Q: A nanobody that binds this site has to satisfy two kinds of surface at once. Acidic side chains sit beside greasy leucines and a valine, with threonines, lysines and exposed backbone close by. What is the target, and where does the binder start?

A: The target is a two-component transcriptional regulator of the winged helix family, from the Microgenomates group; the sequence may be one domain of it. Every structure and every outcome discussed here is a computer prediction, and no binding has been measured.

Q: These are the two chains, each numbered sequentially from its first residue, so the nanobody numbers are not a standard antibody scheme.
Target sequence: MKRVLIVDDDSDLLKLYKQAFLNASFLVDDVSTIPSAEKLIASKKYDLILLDLLFPSTDTLSTIRFIRNKNTLNSETPILVLTNLETGEKTKKALEYGANECLFKVTQTPGAITKTALRLIGNNHSYTNH
Starting nanobody: QVQLQQSGGGLVQAGGSLRLSCAASGRISSSSFTGWFRQAPGKEREFVGGILWRDGRTTYADSVRGRFTISRDDAKATVYLQMNSLKPEDTAVYYCATVDLKRSSANLPVSGIWGQGTQVTVSS

A model of the two together, with the target as the first chain:
């Protein structure tokens, strides 16, 4: 089974995303804070990390760099970022720091997110050109 | 709570045009996002396009980009979907929905306020 980490501080959306991934036969870990996310990233191998960019008062971009710039279990794990139209500069930086794709959160059905996740996992070639 | 009233729609031949309207019953916050979704028989509801009220920025699904245009009238609190070069595969019930992006659970499919839907049928 594939394992996903979901990082989002919105408890209602977290429950819906979690159920969508469970229905797609994933093992799911979910956390609502960046420190908890970084603890799991350091200790467990994931097939995908779903990261909400929209945490208040927290530098989520540094989490992407943490995943990519350390010799960790997840240095090449696909990172799918959720963002909104009002954070375009953060979106660009997320991709520069190593996110694989960014989705506009406000329009995504839970099924659409799992479909994108499966595509990214299936397309996970060597991380050589980002 | 805001209510959305949709109008427009109907039957049109392929290559034709239609304009859908989505009027809000009250004030729409500048931090709101209003989007259009469609659902064909036996298919899942899919995003078509949307507009951010603060600056008028639009986004579109790939399947409609270049053919559909979204605009708004601030005074009437109304969003329009102009559909050009219509194809039979555009046949669906079209829904508008709005959400205030400042809300913690802002997500159109899950927590949006939805219009009643309008049928668009494109004949070959």
């Amino acid at each position: 089974m594939k394992r996903v980490l979901i990082v989002d501080d919105d408890s209602d959306l977290l429950k819906l995303y979690k159920q969508a991934f469970l229905n797609a036969s994933f093992l799911v870990d979910d956390v609502s804070t960046i420190p908890s996310a970084e603890k799991l990233i350091a200790s467990k191998k994931y097939d995908l990390i779903l990261l909400d960019l929209l945490f208040p008062s927290t530098d989520t971009l540094s989490t992407i760099r943490f995943i990519r710039n350390k010799n960790t279990l997840n240095s090449e794990t696909p990172i799918l970022v959720l963002t909104n139209l009002e954070t375009g500069e953060k979106t660009k930086k997320a991709l520069e720091y190593g996110a694989n794709e960014c989705l506009f959160k406000v329009t995504q059905t839970p099924g659409a997110i799992t479909k994108t996740a499966l595509r990214l996992i299936g397309n996970n070639h060597s991380y050589t050109n980002h | 709570q805001v209510q959305l009233q949709q109008s427009g729609g109907g039957l049109v031949q392929a290559g034709g045009s239609l304009r859908l309207s989505c009027a809000a019953s009250g004030r729409i916050s500048s931090s709101s996002f209003t989007g259009w979704f469609r659902q064909a028989p036996g298919k899942e509801r899919e995003f078509v396009g949307g507009i951010l009220w603060r600056d008028g920025r639009t986004t579109y699904a790939d399947s409609v980009r270049g053919r559909f245009t979204i605009s708004r009238d601030d005074a009437k609190a109304t969003v329009y979907l102009q559909m050009n070069s219509l194809k039979p595969e555009d046949t669906a019930v079209y829904y508008c929905a709005t959400v205030d992006l400042k809300r913690s659970s802002a997500n159109l499919p899950v927590s949006g306020i939805w219009g009643q839907g309008t049928q668009v049928t494109v004949s070959s």
What holds them together at the outset?

A: In the starting model, the binder's Phe33 in CDR1 lies against the target's Leu85, Phe104, Val106 and Thr107. Arg54 in CDR2 forms a salt bridge with target Glu86. In CDR3, binder Leu101 meets Val106, Ser105 hydrogen-bonds to Asp10 and Asp12, Asn107 reaches Leu13 and nearby backbone, and Val110 touches Leu16. This design is the first baseline.

Q: Binder Ser104, in CDR3, makes slight contact with target Asp10. What does Ser104→Asp do?

A: This mutant is predicted to bind more weakly, so the baseline stays. Asp104 has no steady target contact, and the neighbouring hydrogen bonds from Ser105's backbone to Asp10 and from Asn107 to the backbone of Lys105 disappear. A likely reason is repulsion between the new negative charge and the target's acidic residues.

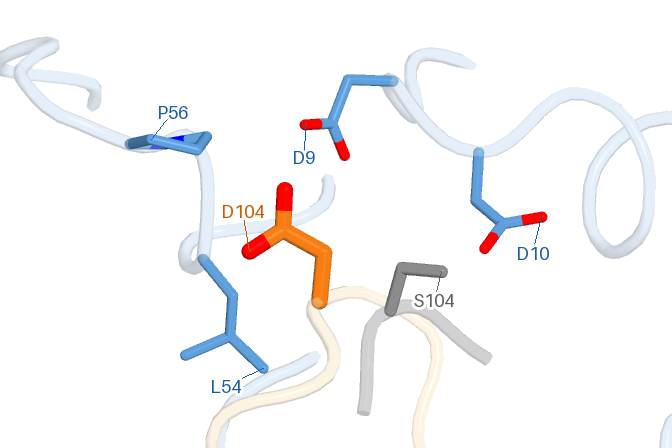
Ser104→Asp, with the old side chain in gray, the new one in orange and target residues Asp9, Asp10, Leu54 and Pro56 in blue. The close-ups each come from a single predicted structure, whose polar contacts are dashed; the description keeps to bonds found in a majority of the models.

Q: Next come four replacements together: Phe33→Leu + Thr59→Phe + Ser105→Glu + Asn107→His. They fall in CDR1, CDR2 and, for the final two, CDR3.

A: Predicted affinity is lower, and the baseline is kept. Before the change, Phe33 covers a greasy patch, Thr59 touches Phe104, and Ser105 and Asn107 supply hydrogen bonds. The mutant's placement is too uncertain to say what replaces them. Glu105 would bring negative charge towards Asp10 and Asp12, which may hurt, but the four effects cannot be separated.

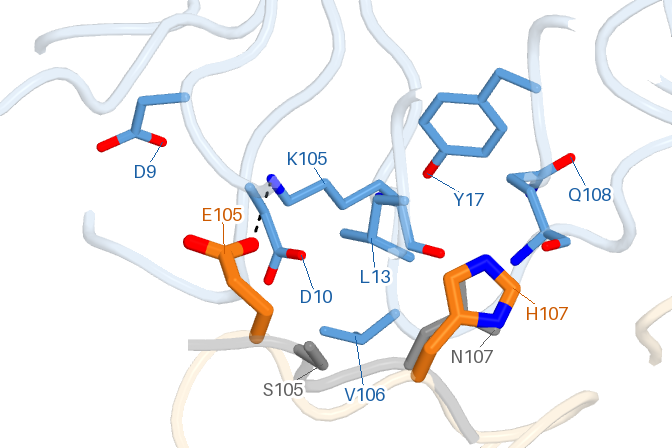
Asn107→His and Ser105→Glu, with target residues Asp10, Leu13, Tyr17, Lys105 and Val106 among those drawn.

Q: Ala106 sits in the middle of CDR3, just grazing target Leu13 and Val106. How does Ala106→Val fare?

A: It is predicted to bind more weakly than the baseline, which therefore stands. Valine is bulkier than alanine, so crowding is one possible cause. The mutant's modelled position is too unsure to show whether that happens.

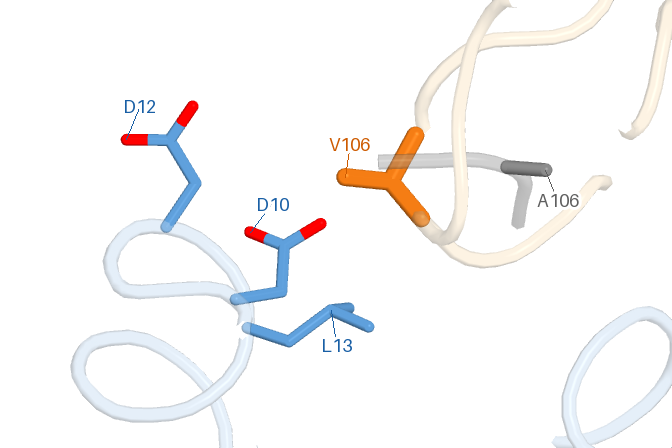
Ala106→Val, with target residues Asp10, Asp12 and Leu13.

Q: What about Thr59→Trp in CDR2, where the threonine rests on target Phe104?

A: Predicted affinity is about the same, and the baseline does not change. Trp59 keeps Phe104 and adds Leu85, as a large aromatic can. Elsewhere, Phe33 loses Val106, Arg57 loses its hydrogen bond to the backbone of Leu85, and Ser105's backbone lets go of Asp10. Those losses may cancel the added contact.

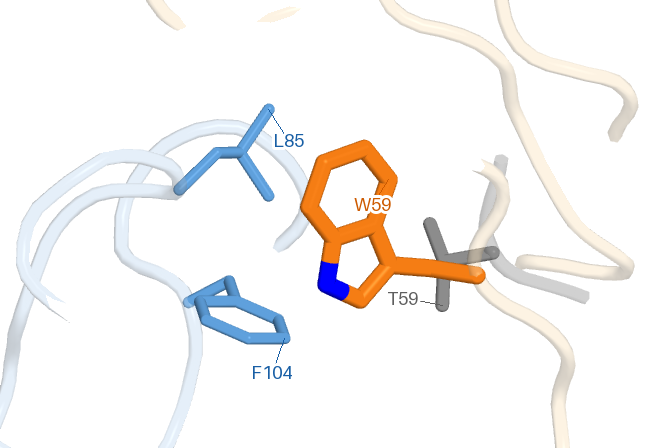
Thr59→Trp, with target residues Leu85 and Phe104.

Q: Back to position 104, this time with the opposite charge: Ser104→Lys.

A: This mutant is predicted to bind more tightly and becomes the new baseline. Lys104 only skims target Asp9 and Asp10, and the hydrogen bond from Ser105's backbone to Asp10 is lost. The probable benefit is attraction between a positive side chain and an acidic patch, although no salt bridge appears in the model.

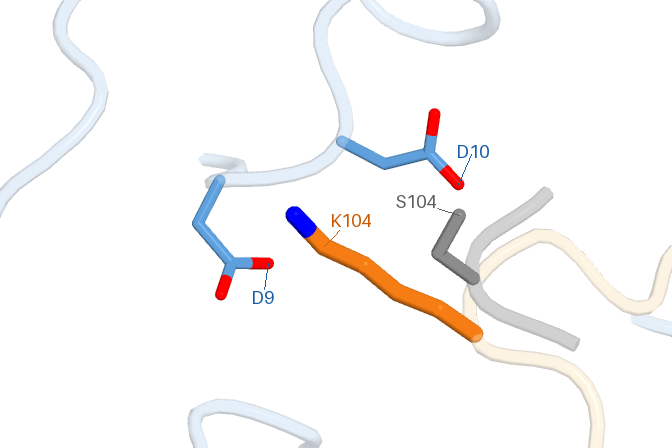
Ser104→Lys, with target residues Asp9 and Asp10.

Q: Leu108, also in CDR3, pairs backbone to backbone with target Val106. What follows from Leu108→Met?

A: Predicted binding is essentially unchanged, so Leu108 remains in the baseline. Met108 rests its side chain on Val106, but the backbone pairing goes. Asn107 gains a hydrogen bond to Tyr17 and gives up the one to the backbone of Gln108, while Phe33 and Pro109 both lose Thr107. One greasy side chain replaces another, and the gains and losses seem to balance.

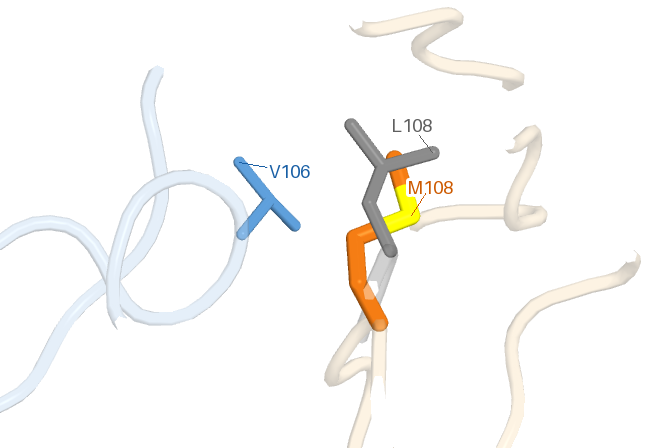
Leu108→Met, with target residue Val106.

Q: Now another group of four: Ser32→Thr + Asn107→His + Pro109→Glu + Val110→Ile. The first is in CDR1, the rest in CDR3.

A: Predicted affinity is higher, and all four carry forward into the baseline. Residue 32 has no steady target contact before or after. His107 keeps Leu13 and the hydrogen bonds to the backbone of Lys105 and Gln108, and adds Lys105, Val106 and a hydrogen bond to Tyr17. Glu109 trades Thr107 for Pro110 while holding Thr109. Ile110 extends from Leu16 to Leu13 and Asp12, perhaps because it is larger than valine. Which replacement matters most is unresolved.

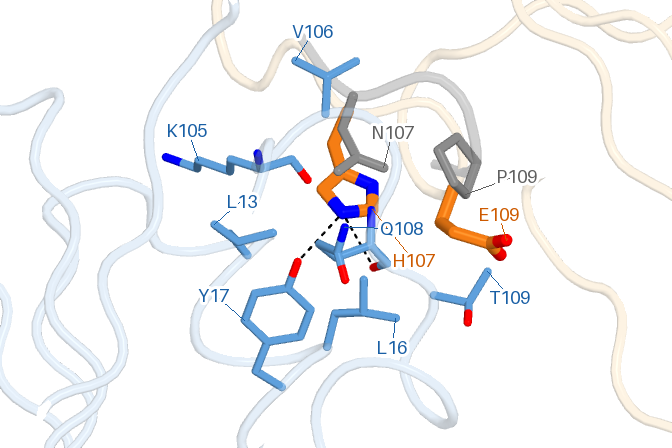
Asn107→His and Pro109→Glu, with target residues Leu13, Leu16, Tyr17, Lys105 and Thr109 among those drawn.

Q: Position 107 now holds histidine. What does His107→Glu do there?

A: The prediction is a near tie, and His107 stays in the baseline. Glu107 lies against Leu13 and Leu16 but gives up Lys105, Val106 and all the histidine's hydrogen bonds. In compensation, perhaps, the binder's Glu44 forms a salt bridge with target Lys115, and Ser105's backbone bonds to Asp10 again.

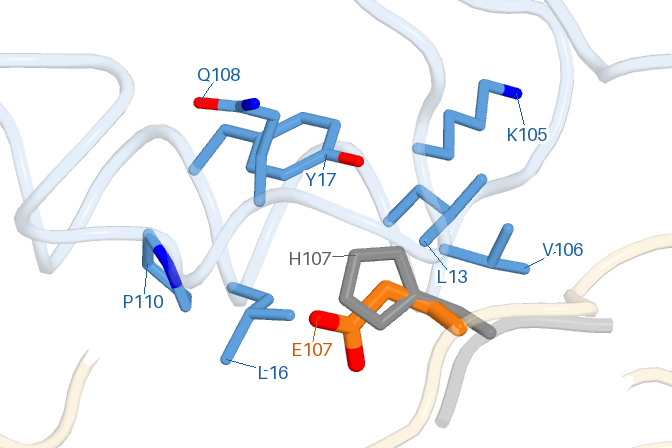
His107→Glu, with target residues Leu13, Leu16, Tyr17, Lys105 and Gln108 among those drawn.

Q: Leu101, near the start of CDR3, lies against target Val106. Consider Leu101→Val.

A: This one is predicted to bind more weakly, so leucine is retained in the baseline. Val101 makes only glancing contact with Asn84 and Val106. Phe33 loses Thr107 and Leu52 loses Glu86, while Val99 picks up Val106. The shorter side chain probably fills the greasy contact less well.

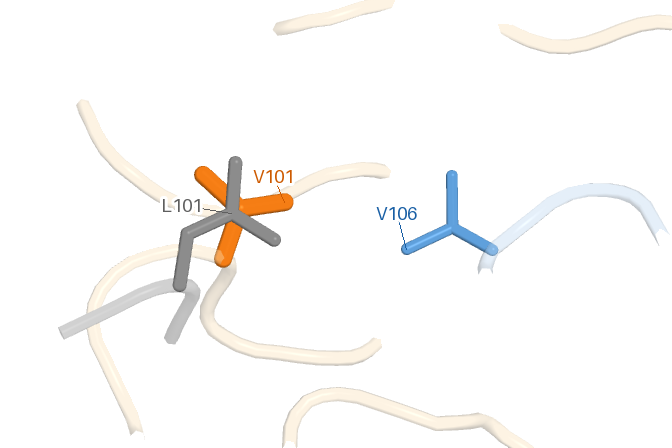
Leu101→Val, with target residue Val106.

Q: Two replacements near Val106 come together: Leu101→Phe + Leu108→Asp.

A: The mutant is predicted to bind far more weakly, and the baseline is unaltered. Both leucines touch Val106 beforehand, and Leu108 also pairs with its backbone. Afterwards the pose is too uncertain to trace any contact. Placing a charged aspartate beside a nonpolar valine is a plausible problem, but the pair does not reveal how much each replacement contributes.

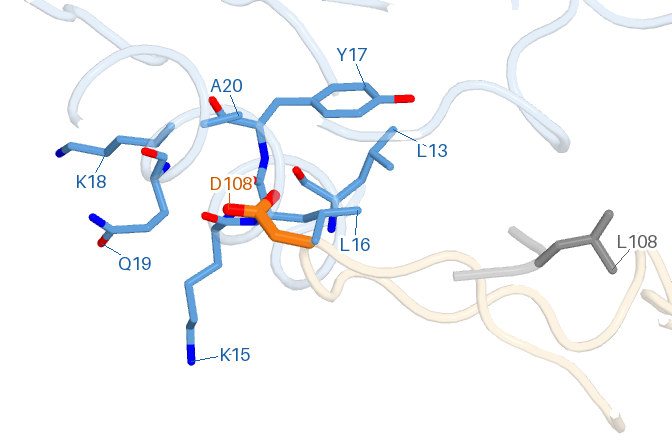
Leu108→Asp laid onto the earlier design's pose, with target residues Leu13, Lys15, Leu16, Tyr17 and Lys18 among those drawn.

Q: And Ser105→Gly + His107→Tyr, both in CDR3?

A: Predicted affinity is lower, leaving the baseline as it is. Ser105's hydrogen bonds to Asp10 and Asp12 vanish, since glycine has no side chain to make them, and only a faint touch on Asp10 remains. Tyr107 keeps Leu13 and Lys105 but loses Val106 and the histidine's hydrogen bonds. The lost polar contacts are a reasonable explanation, though the two effects remain entangled.

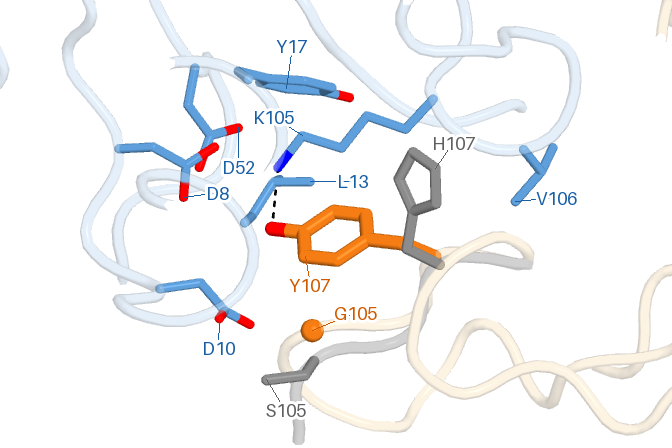
His107→Tyr and Ser105→Gly, with target residues Asp10, Leu13, Tyr17, Lys105 and Val106 among those drawn.

Q: Leu108→Met comes up again, now with His107, Glu109 and Ile110 around it. Is the answer the same?

A: No: here it is predicted to bind more tightly, and Met108 enters the baseline. Met108 itself has only light contact with Val106, less than leucine had. Around it, Val99 gains Val106, His107 gains Leu16, and Ser105's backbone bonds to Asp10, while His107 loses its hydrogen bonds to Tyr17 and the backbone of Lys105. These mixed changes do not clearly explain the gain. The effect appears to depend on the surrounding residues.

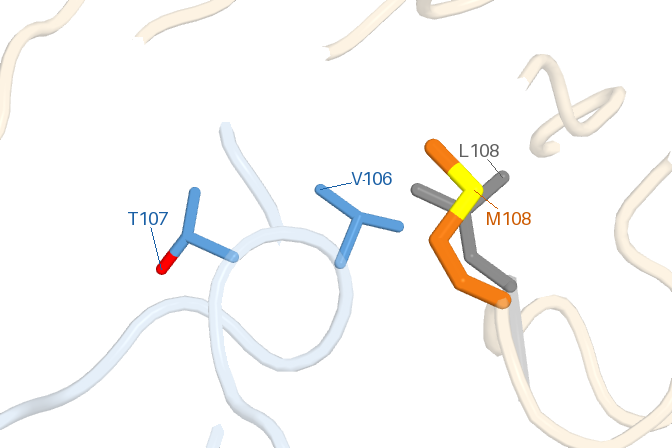
Leu108→Met, with target residues Val106 and Thr107.

Q: Phe33 in CDR1 now covers target Leu85, Val106 and Thr107. What does Phe33→Tyr change?

A: Very little: predicted affinity is about the same, and Phe33 stays in the baseline. Tyr33 keeps Leu85 and Val106 but loses Thr107, while Lys104 settles against Asp10. Both side chains are aromatic, which probably explains why the swap is tolerated.

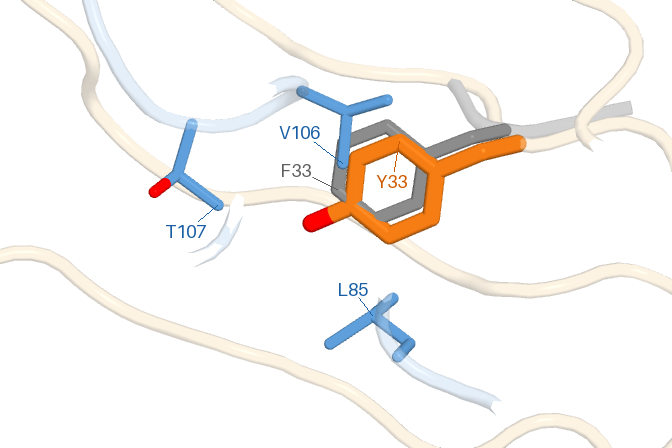
Phe33→Tyr, with target residues Leu85, Val106 and Thr107.

Q: At the far end of CDR3, Ile110 touches Asp12, Leu13 and Leu16. Try Ile110→Leu.

A: The mutant is predicted to bind about as well as the baseline, which keeps isoleucine. Leu110 touches the same three target residues. The two side chains are similar in size and greasiness, so a near tie makes sense.

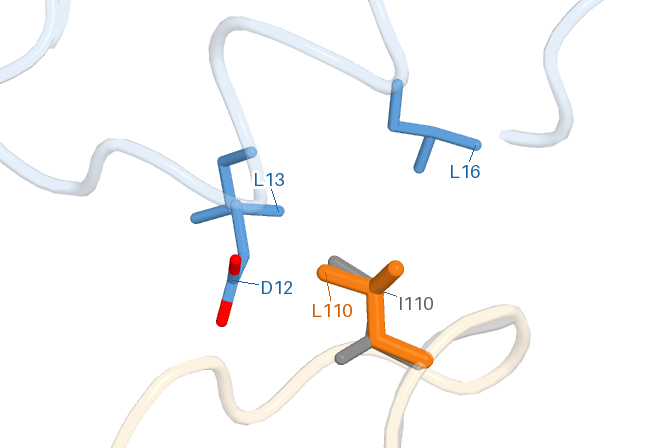
Ile110→Leu, with target residues Asp12, Leu13 and Leu16.

Q: That replacement returns in a set: Thr34→Val + His107→Leu + Glu109→Pro + Ile110→Leu.

A: Together they are predicted to bind far more weakly, and none is carried forward. Residue 34 has no steady target contact either way. Leu107 loses Leu16, Tyr17 and the hydrogen bond to the backbone of Gln108, which a greasy side chain cannot make. Pro109 has only weak contacts, and Leu110 no longer reaches Leu13. Ile110→Leu is neutral alone, so the trouble probably lies in the other changes or in the combination.

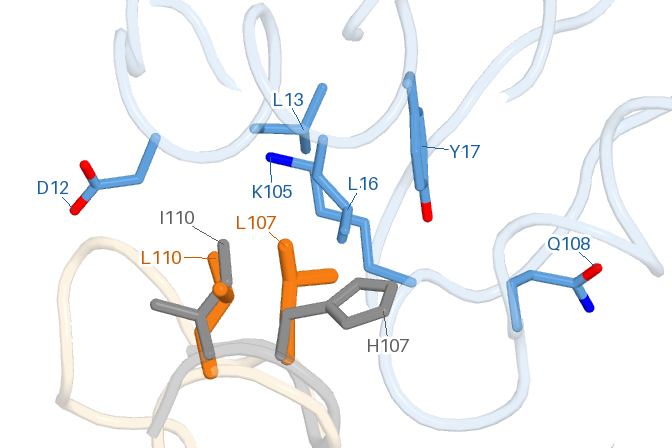
His107→Leu and Ile110→Leu, with target residues Asp12, Leu13, Leu16, Tyr17 and Gln108 among those drawn.

Q: Two more CDR3 positions change in Val99→Phe + Lys104→His.

A: Predicted affinity is far lower, so the baseline holds. Phe99 still rests on Val106, and His104 even gains a hydrogen bond to Asp9 and one from its backbone to Lys105. Against that, Ser105's hydrogen bond to Asp10 is lost, as is Phe37's contact with Thr109. Histidine usually carries less positive charge than lysine, which may matter beside the aspartates, but the contacts do not fully explain so large a drop.

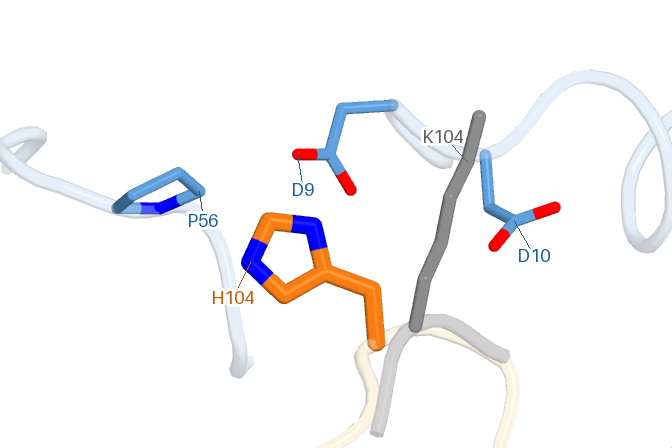
Lys104→His, with the old binder laid onto the new pose and target residues Asp9, Asp10 and Pro56.

Q: Two familiar replacements are now paired: Phe33→Tyr + His107→Glu.

A: The pair is predicted to bind more tightly and becomes the baseline. Tyr33 holds Leu85, Val106 and, this time, Thr107. Glu107 keeps Leu13 and Leu16 but gives up Tyr17, Lys105 and the hydrogen bond to the backbone of Gln108; Ser105's backbone also releases Asp10. Each replacement alone is roughly neutral, His107→Glu in a baseline that still had Leu108. The contacts offer no clear reason for the improvement.

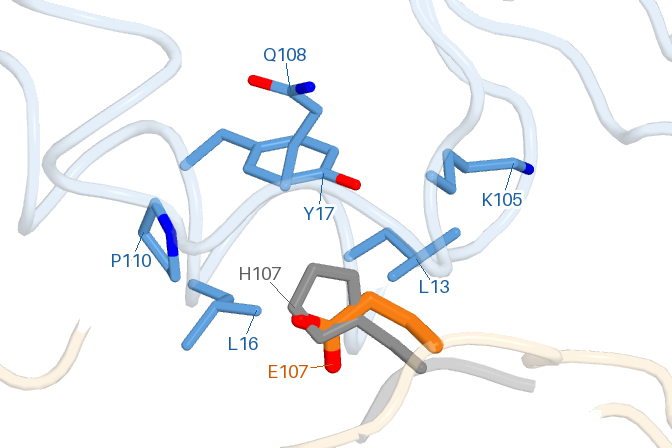
His107→Glu, with target residues Leu13, Leu16, Tyr17, Lys105 and Gln108 among those drawn.

Q: Which design is best overall, and how does it compare with the start?

A: It is this Tyr33 and Glu107 mutant, which also carries Thr32, Lys104, Met108, Glu109 and Ile110. It is predicted to bind far more tightly than the starting nanobody, with a confidently modelled interface.
Best design: QVQLQQSGGGLVQAGGSLRLSCAASGRISSSTYTGWFRQAPGKEREFVGGILWRDGRTTYADSVRGRFTISRDDAKATVYLQMNSLKPEDTAVYYCATVDLKRKSAEMEISGIWGQGTQVTVSS

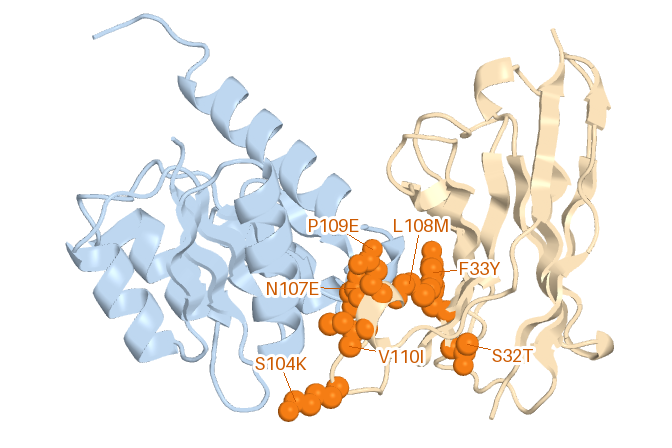
The whole final complex, with the target in pale blue, the binder in pale orange and the side chains that differ from the start as orange spheres.

Q: So what does this target want from a binder?

A: The predictions favor an aromatic residue at 33, where Phe and Tyr both cover Leu85 and Val106. They favor leucine at 101 against Val106, as valine is weaker and phenylalanine appears only in a failing pair. At 104, facing Asp9 and Asp10, lysine helps and aspartate hurts; histidine fares badly, but only alongside Phe99.

Ser105 is best left alone: its small hydroxyl side chain serves Asp10, and both Glu and Gly appear only in weaker combinations. Ala106 should stay small, given the result with valine. Position 107 accepts His or Glu against Leu13, while Tyr and Leu occur only in weaker groups. At 108, Met is neutral or helpful depending on its neighbours, and Asp belongs to a pair that fails badly. Ile and Leu are nearly interchangeable at 110, beside Leu13 and Leu16. Glu109 arrives within a helpful group, so its own value is unproven.

In CDR2, a larger aromatic at 59 brings no gain. Arg54, paired with Glu86, is never varied, so its importance is inferred from its contact alone. Above all, avoid adding negative charge beside Asp9 and Asp10, and be wary of it beside Val106.